# Designing a nanobody against uroporphyrin-III methyltransferase

The target is uroporphyrin-III methyltransferase from Bacteroidota.

Target sequence: MSNITLKRIYDHKKPDDTYRILVDRVWPRGLKKSEIFLDEWNREVTPSVKIRKWFDHQESRFKEFTKLYTEELKQKEEELNRLRSIAKTKKVTLLYGAKDPQINHAVILRDVLTKLI

Starting nanobody, numbered sequentially like the target: QVQLVETGGGLVQPGGSLRLSCTASGFDFEFSNMNWVRQAPGKGLEWLSGIHGINDRTYYADSVKGRFTISRDNAKNTLYLQMNSLQPDDTAVYFCAKSRDGYNAGSGYIGGLAYWGQGTQVTVSS

Predicted starting complex, target first:
Amino acid sequence: MSNITLKRIYDHKKPDDTYRILVDRVWPRGLKKSEIFLDEWNREVTPSVKIRKWFDHQESRFKEFTKLYTEELKQKEEELNRLRSIAKTKKVTLLYGAKDPQINHAVILRDVLTKLI
Amino acid sequence: QVQLVETGGGLVQPGGSLRLSCTASGFDFEFSNMNWVRQAPGKGLEWLSGIHGINDRTYYADSVKGRFTISRDNAKNTLYLQMNSLQPDDTAVYFCAKSRDGYNAGSGYIGGLAYWGQGTQVTVSS
């Protein structure tokens, strides 16, 4: 049973009785700190700038991007385990800025956290 | 390079007050969870207080609740600890510390603190 959901930060700014984690490396453009409720901003588990720029929103690259990002996450196992522990007792929302709800890094992160990949 | 520098320690009489400062550089201070921790002579580390980087909520260990107040000034990249009603048991080296990204400000978990200052000595004695 997954306690991890994905929501776009621009459409979901307010508290929602979940543990809310922003998983973008850069603060969302156009949003003030006062407009957003977050329990944490976790940049440690985000893709590196290199692979993010290489991916460049290209759907044809998403399969390879998934492999590259998943490989980077192997170096973050302690932090991933901490997030998994939170998800055992609370509903977690991963918040992302990208417009495409299916072709983005948060989908990959959720799948890694839930061990689907 | 992350730097945290504590100042404001010193000698005070029981019942007295001090304000500690921690000047930060090398990271996004205004978005970071920040903490105060102390170490009394011959004792382990004790988490005292935290302030959440995003929502500015404050948290306190029971041992200092009501006597200590954490605050910050983002324009000056400075964290503060106002300490009132000091007692001899408050004698310690006081450290400012930045939480690792992701760690909850109110958890009190020392292992989640990534960067530490050098500490400032507070001595409460008659």
């Amino acid at each position: 049973m997954s306690n991890i959901t994905l929501k776009r930060i621009y459409d979901h700014k307010k508290p929602d009785d979940t543990y809310r984690i922003l998983v973008d490396r850069v603060w969302p453009r156009g949003l003030k700190k006062s407009e957003i409720f977050l329990d944490e901003w976790n940049r440690e588990v985000t893709p590196s700038v290199k692979i993010r720029k290489w991916f460049d929103h290209q759907e044809s690259r998403f399969k390879e991007f998934t492999k590259l990002y998943t490989e980077e996450l192997k170096q973050k196992e302690e932090e991933l385990n901490r997030l998994r522990s939170i998800a055992k007792t609370k509903k977690v929302t991963l918040l992302y800025g990208a417009k495409d709800p299916q072709i983005n890094h948060a989908v990959i992160l959720r799948d890694v956290l839930t061990k689907l990949i | 390079q992350v730097q945290l520098v504590e100042t404001g320690g010193g000698l005070v009489q029981p019942g007295g007050s001090l304000r500690l400062s921690c000047t930060a550089s090398g990271f996004d201070f205004e978005f970071s969870n920040m903490n105060w921790v102390r170490q009394a002579p011959g004792k382990g580390l004790e988490w005292l207080s935290g302030i959440h980087g995003i929502n500015d909520r404050t948290y306190y260990a029971d041992s200092v609740k009501g006597r200590f107040t954490i605050s910050r000034d983002n324009a000056k990249n400075t964290l503060y600890l106002q300490m009132n009603s000091l007692q001899p048991d408050d004698t310690a080296v006081y450290f400012c510390a930045k939480s690792r990204d992701g760690y909850n400000a109110g958890s009190g978990y020392i292992g989640g603190l990534a960067y530490w200052g050098q500490g400032t000595q507070v001595t409460v004695s008659s």

All structures and binding outcomes here are computed predictions, and none has been measured.

## CDR2 and its neighbouring loops

What does G53T/D56N, in the binder's CDR2, do to the starting design?

It ranks lower. Threonine adds a branched side chain where glycine allows a flexible backbone, and asparagine removes a negative charge. Neither design can be placed reliably on the target, so contacts cannot explain the result. The starting sequence remains the working design.

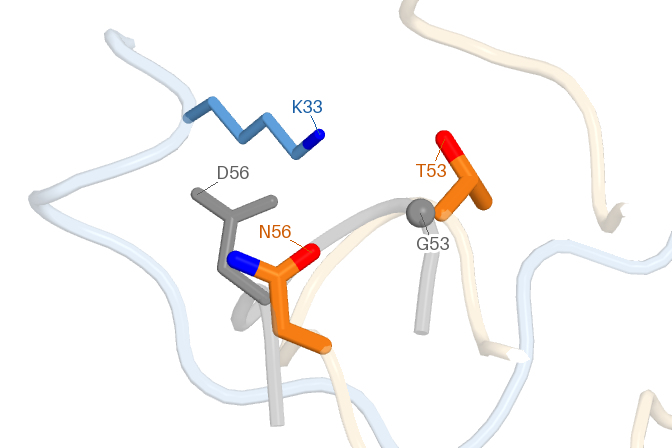
G53T/D56N near target Lys33, with old side chains in gray, new ones in orange and target residues in blue. Here and below, any dashes link polar atoms that lie close in one sampled model; some don't hold up in repeat predictions, and the text doesn't count them.

How does H52N/N104A, spanning CDR2 and CDR3, compare?

The pair is predicted to strengthen binding and gives the new working design. A credible pose now emerges, in which binder Asn52 hydrogen-bonds to the backbone of target Asp39 and binder Ala104 grazes target Arg82. A small amide suits an exposed stretch of backbone, but either mutation could be responsible for the gain.

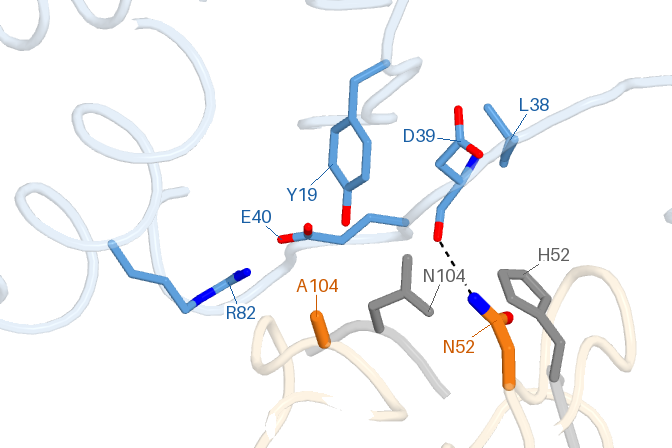
H52N/N104A with target Tyr19, Leu38, Asp39, Glu40 and Arg82.

What happens with E30K/N55Q, in CDR1 and CDR2?

This design ranks far lower and is dropped. In the working design, the backbone of binder Glu30 hydrogen-bonds to target Lys33, and binder Asn55 bonds to the backbone of target Leu38. The variant has no dependable placement. The new lysine may repel Lys33, or the longer glutamine may overshoot its backbone partner.

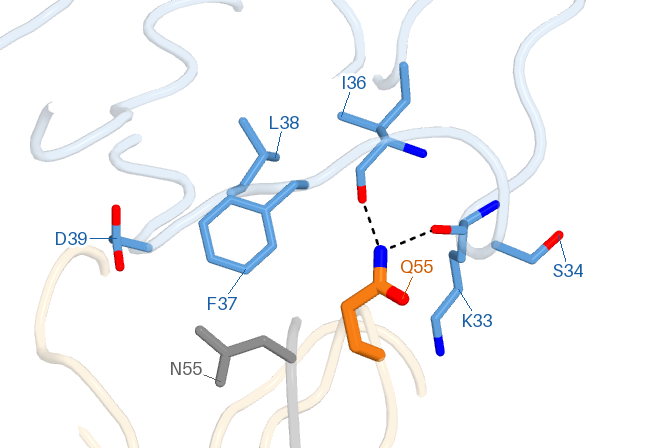
N55Q with target Lys33, Ser34, Ile36, Phe37, Leu38 and Asp39.

Where does R57N, alone in CDR2, rank?

It comes out about level, and the working design keeps its arginine. Binder Arg57 only brushes target Asp39, and Asn57 makes no lasting contact, so there seems little to lose at this stage. The variant also brings binder Arg72 close to the similarly charged target Lys33.

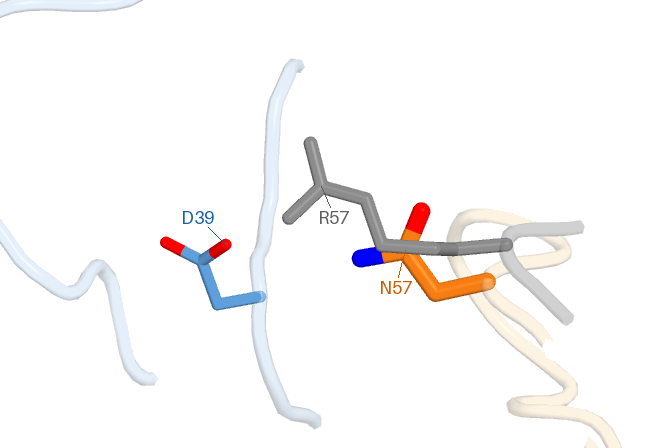
R57N beside target Asp39.

## CDR3 and CDR1

What is the effect of A104D in CDR3?

Predicted binding is essentially unchanged, so Ala104 stays. Alanine and aspartate both just skim target Arg82, and the added negative charge forms no salt bridge with it. One does appear elsewhere, between binder Asp28 and target Arg43, without lifting the rank.

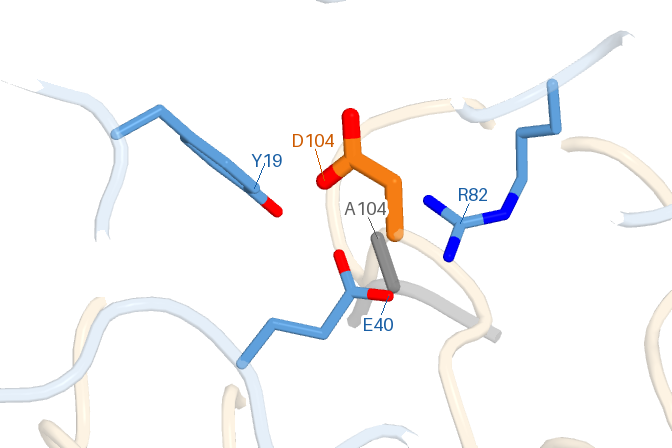
A104D with target Tyr19, Glu40 and Arg82.

How does the CDR3 pair D101H/A104N fare?

It is predicted to weaken binding and is set aside. Binder Asp101 lies against target Arg43 and forms a salt bridge with it, while Ala104 has only a glancing contact with target Arg82. After the mutations, the pose is uncertain. Losing the charge pair is a plausible cause, though the return of asparagine at 104 may contribute.

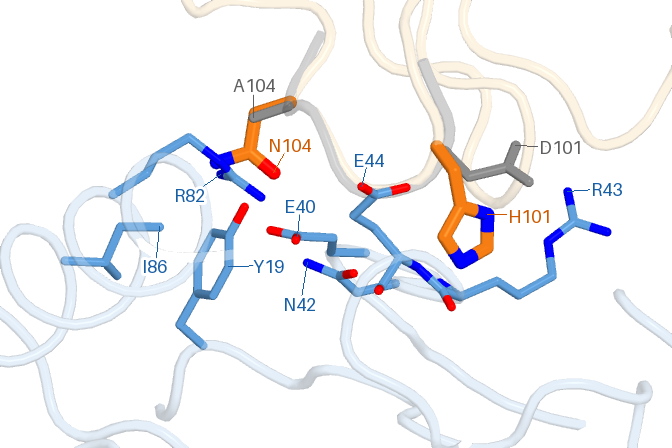
D101H/A104N laid onto the earlier design's pose, with target residues including Asn42, Arg43, Glu44 and Arg82.

What comes of F31W in CDR1?

The design ranks far lower, so Phe31 is kept. This binder phenylalanine nestles against target Trp27, Lys33 and Trp41, where two aromatic side chains and lysine's hydrocarbon stem offer a nonpolar surface. With tryptophan, no convincing complex is predicted. Tryptophan is also aromatic, so its larger size or different shape probably fits this patch poorly.

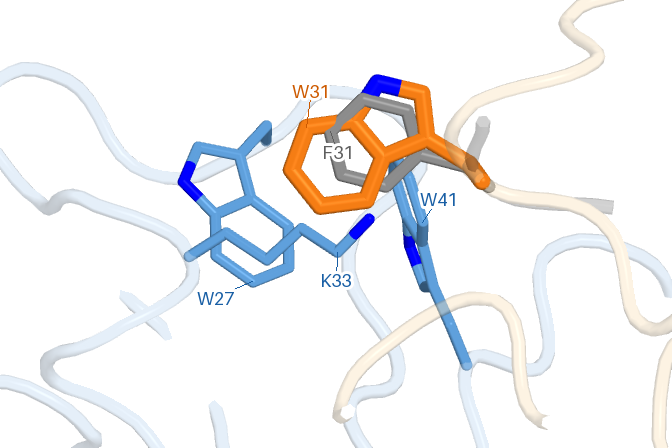
F31W with target Trp27, Lys33 and Trp41.

What does Y103F/A105P do in CDR3?

It ranks higher and becomes the working design. Binder Tyr103 scarcely reaches target Glu78, Glu79 and Arg82, whereas Phe103, lacking the hydroxyl, settles against these helix residues. Binder Arg100 also gains a salt bridge with target Glu44. Neither alanine nor proline at 105 holds a contact, although proline may stiffen the loop. The contributions of the two mutations cannot be separated.

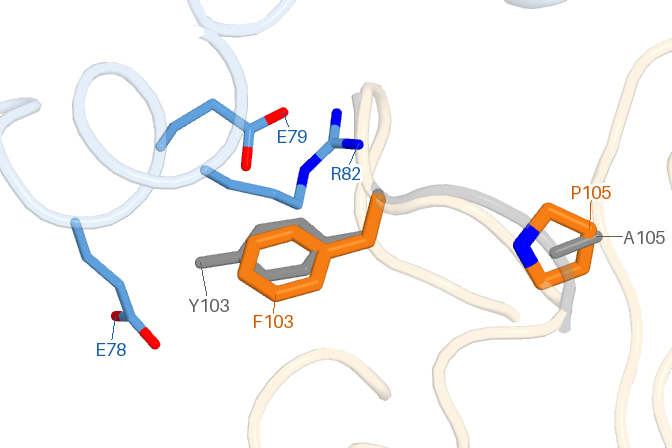
Y103F/A105P with target Glu78, Glu79 and Arg82.

## The nonpolar side chains of CDR2 and CDR1

How does I54V, which trims one carbon from a CDR2 side chain, turn out?

The mutation is predicted to strengthen binding and is carried forward. Binder Ile54 rests on target Leu38 and Trp41, while Val54 rests on Leu38 and Glu40. The hydrogen bond from binder Asn55 to the Leu38 backbone, seen in an earlier design, returns, and binder Phe103 loses its packing against target Arg82. The smaller side chain may let CDR2 sit more comfortably along the target's backbone.

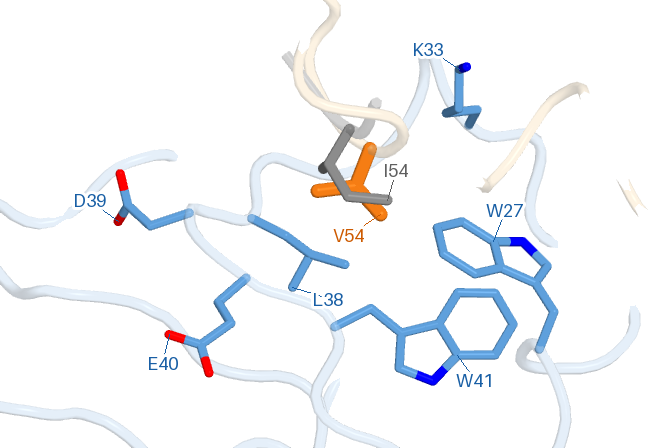
I54V with target Trp27, Lys33, Leu38, Asp39, Glu40 and Trp41.

And what about F31V/P105Y, in CDR1 and CDR3?

That design ranks far lower and is discarded. Where binder Phe31 reaches target Trp27, Lys33 and Trp41, valine reaches only Trp41. Tyr105, like the proline it replaces, finds no stable partner. Poorer coverage of the nonpolar patch is the likely explanation, but removing proline could also alter CDR3.

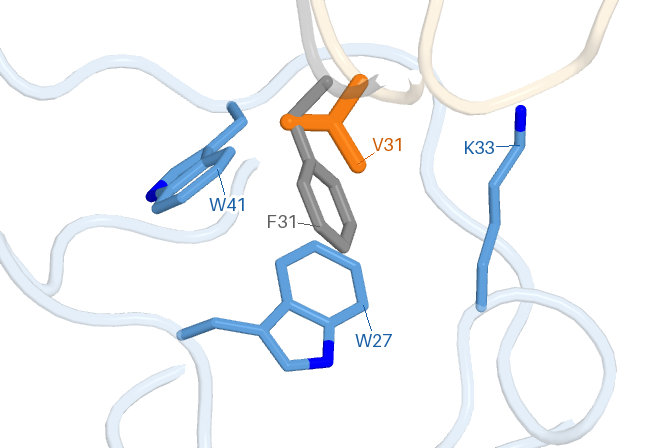
F31V with target Trp27, Lys33 and Trp41.

## The binder's aspartates in CDR2 and CDR3

What follows from D56Y/D101F, which swaps two acids for aromatic residues?

Binding is predicted to weaken greatly, and both aspartates stay. In the working design, binder Asp56 forms a salt bridge with target Lys33, as Asp101 does with target Arg43. Neutral rings cannot supply those charge pairs, which may be why the variant lacks a trustworthy pose. Which loss matters more is unresolved.

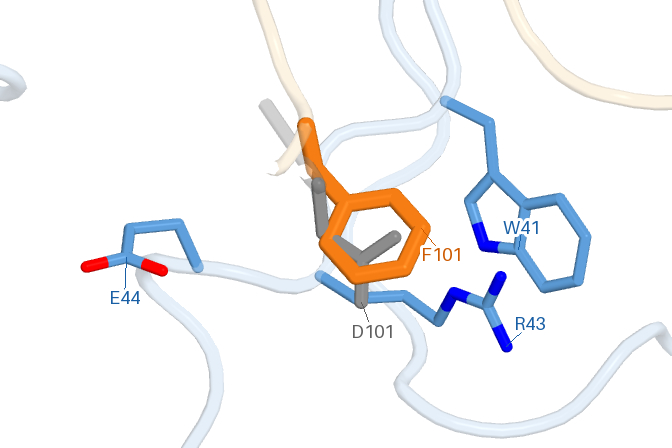
D101F with target Trp41, Arg43 and Glu44.

What does D101R do by itself?

It ranks far lower and is not kept. The packing and salt bridge between binder Asp101 and target Arg43 give way to a complex that cannot be modelled with confidence. This mutation isolates position 101, and the likely reason for the drop is that a long, positive side chain now faces another arginine.

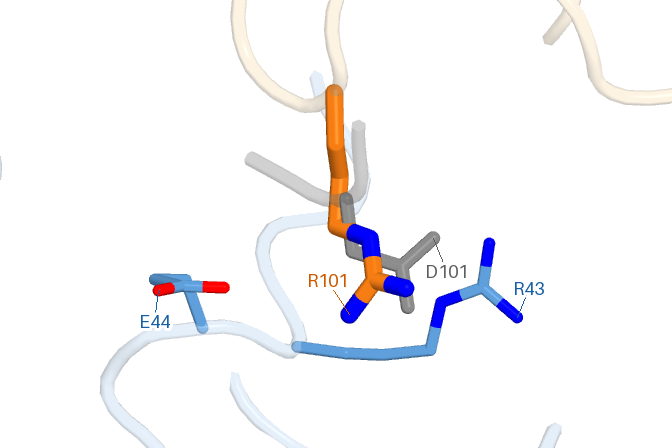
D101R with target Arg43 and Glu44.

How do the adjacent mutations D101A/G102S compare?

They put the design far lower in rank, leaving the working design unchanged. Binder Ala101 loses the salt bridge and makes only faint contact with target Trp41 and Arg43. Ser102 keeps the backbone hydrogen bond that Gly102 makes to target Arg82, and adds packing against target Asn42 and a hydrogen bond to target Glu79. These additions apparently cannot make up for the missing charge, although serine might itself strain the loop.

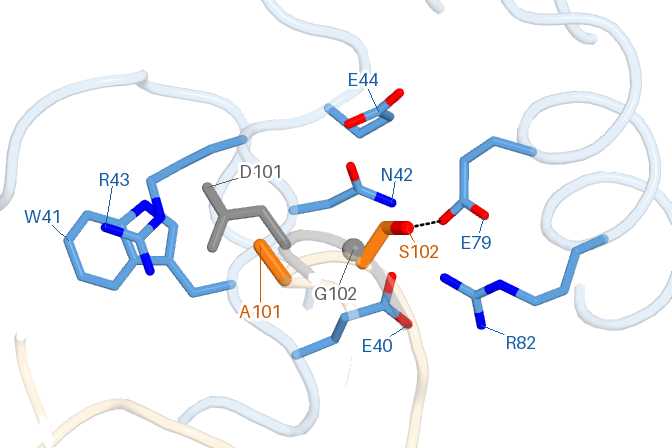
D101A/G102S with target residues including Trp41, Asn42, Arg43, Glu79 and Arg82.

## The binder's phenylalanines and Arg57

What is the result of F103H in CDR3?

The design ranks higher and takes over as the working design. By now binder Phe103 makes only marginal contact with target Glu79 and Arg82, whereas His103 hydrogen-bonds to Glu79. A compact ring that can donate a hydrogen bond seems to suit this charged helix. The original tyrosine can donate one too, but its hydroxyl sits farther out, so geometry probably matters as well as polarity.

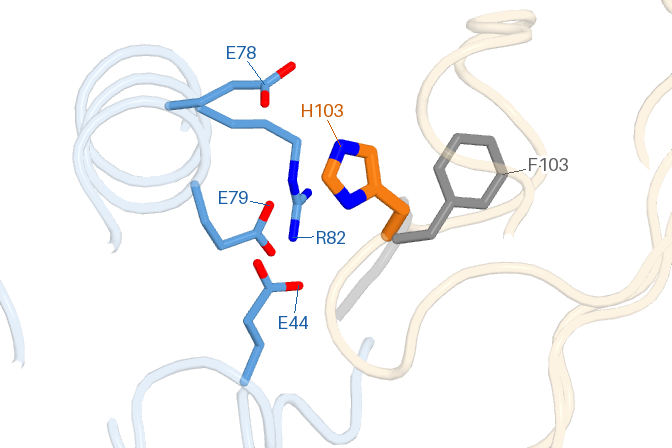
F103H with target Glu44, Glu78, Glu79 and Arg82.

Where does F31Q/R57N, in CDR1 and CDR2, land?

It is predicted to weaken binding sharply and is rejected. Binder Phe31 covers target Trp27, Lys33 and Trp41, and binder Arg57 now leans on target Phe37 and forms a salt bridge with target Asp39. The variant has no reliable position on the target. Polar glutamine is probably a poor substitute for the ring. R57N made little difference earlier, but Arg57 has more to lose here, so the drop cannot be assigned to F31Q alone.

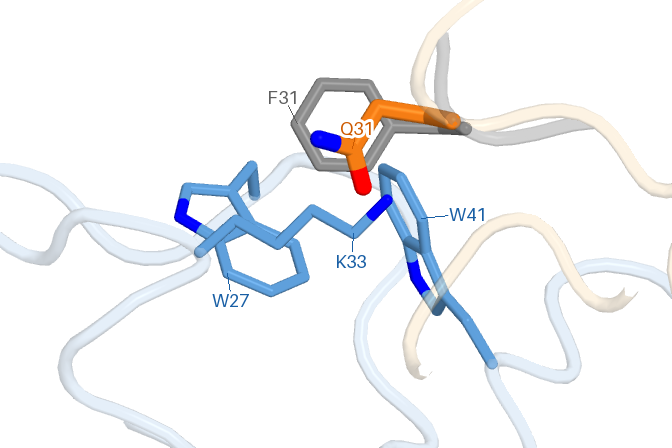
F31Q with target Trp27, Lys33 and Trp41.

## The whole interface

The best design carries H52N/I54V/Y103H/N104A/A105P. It ranks far higher than the start, and its interface is predicted with moderate confidence.

Its sequence is: QVQLVETGGGLVQPGGSLRLSCTASGFDFEFSNMNWVRQAPGKGLEWLSGINGVNDRTYYADSVKGRFTISRDNAKNTLYLQMNSLQPDDTAVYFCAKSRDGHAPGSGYIGGLAYWGQGTQVTVSS

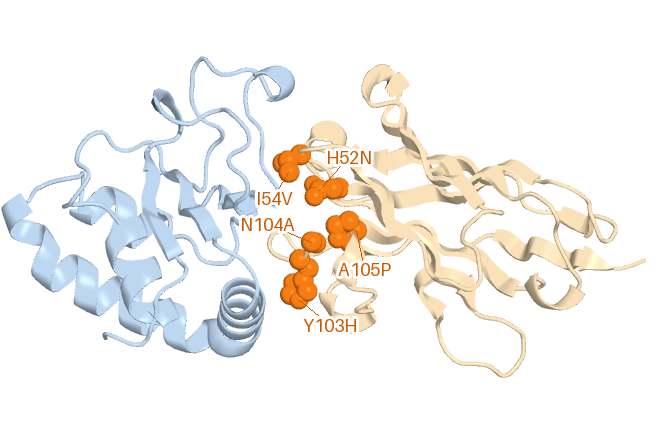
The whole final complex, with the target in pale blue, the binder in pale orange and side chains that differ from the start as orange spheres.

What does this target want from a binder?

The predictions most clearly favor two anchors on the binder: phenylalanine at 31, against target Trp27, Lys33 and Trp41, and aspartate at 101, paired with target Arg43. Every design that replaces either ranks lower, including the single mutations F31W and D101R.

In CDR2, they favor compact side chains. Binder Asn52 and Asn55 hydrogen-bond to the backbone of target Asp39 and Leu38, respectively, and Val54 fits against target Leu38 and Glu40. Beside them, the longer Arg57 engages target Phe37 and Asp39, while binder Glu30 and Gly53 make backbone hydrogen bonds to target Lys33.

In CDR3, they favor polar partners for a charged surface. Binder Arg100 pairs with target Glu44 and Glu78, His103 hydrogen-bonds to target Glu79, and Tyr109 to target Glu78. The backbone of binder Gly102 bonds to target Asn42 and Arg82. Arg100 and Tyr109 are never mutated, so their value is inferred from contacts alone. Binder positions 104 and 105 make little direct contact.

The predictions argue against a bulkier ring at binder position 31 and a positive charge at 101. Less directly, paired mutations warn against a small or polar residue at 31, a neutral one at 101, and the combination E30K/N55Q. Extra contacts nearby are not expected to make up for a lost anchor.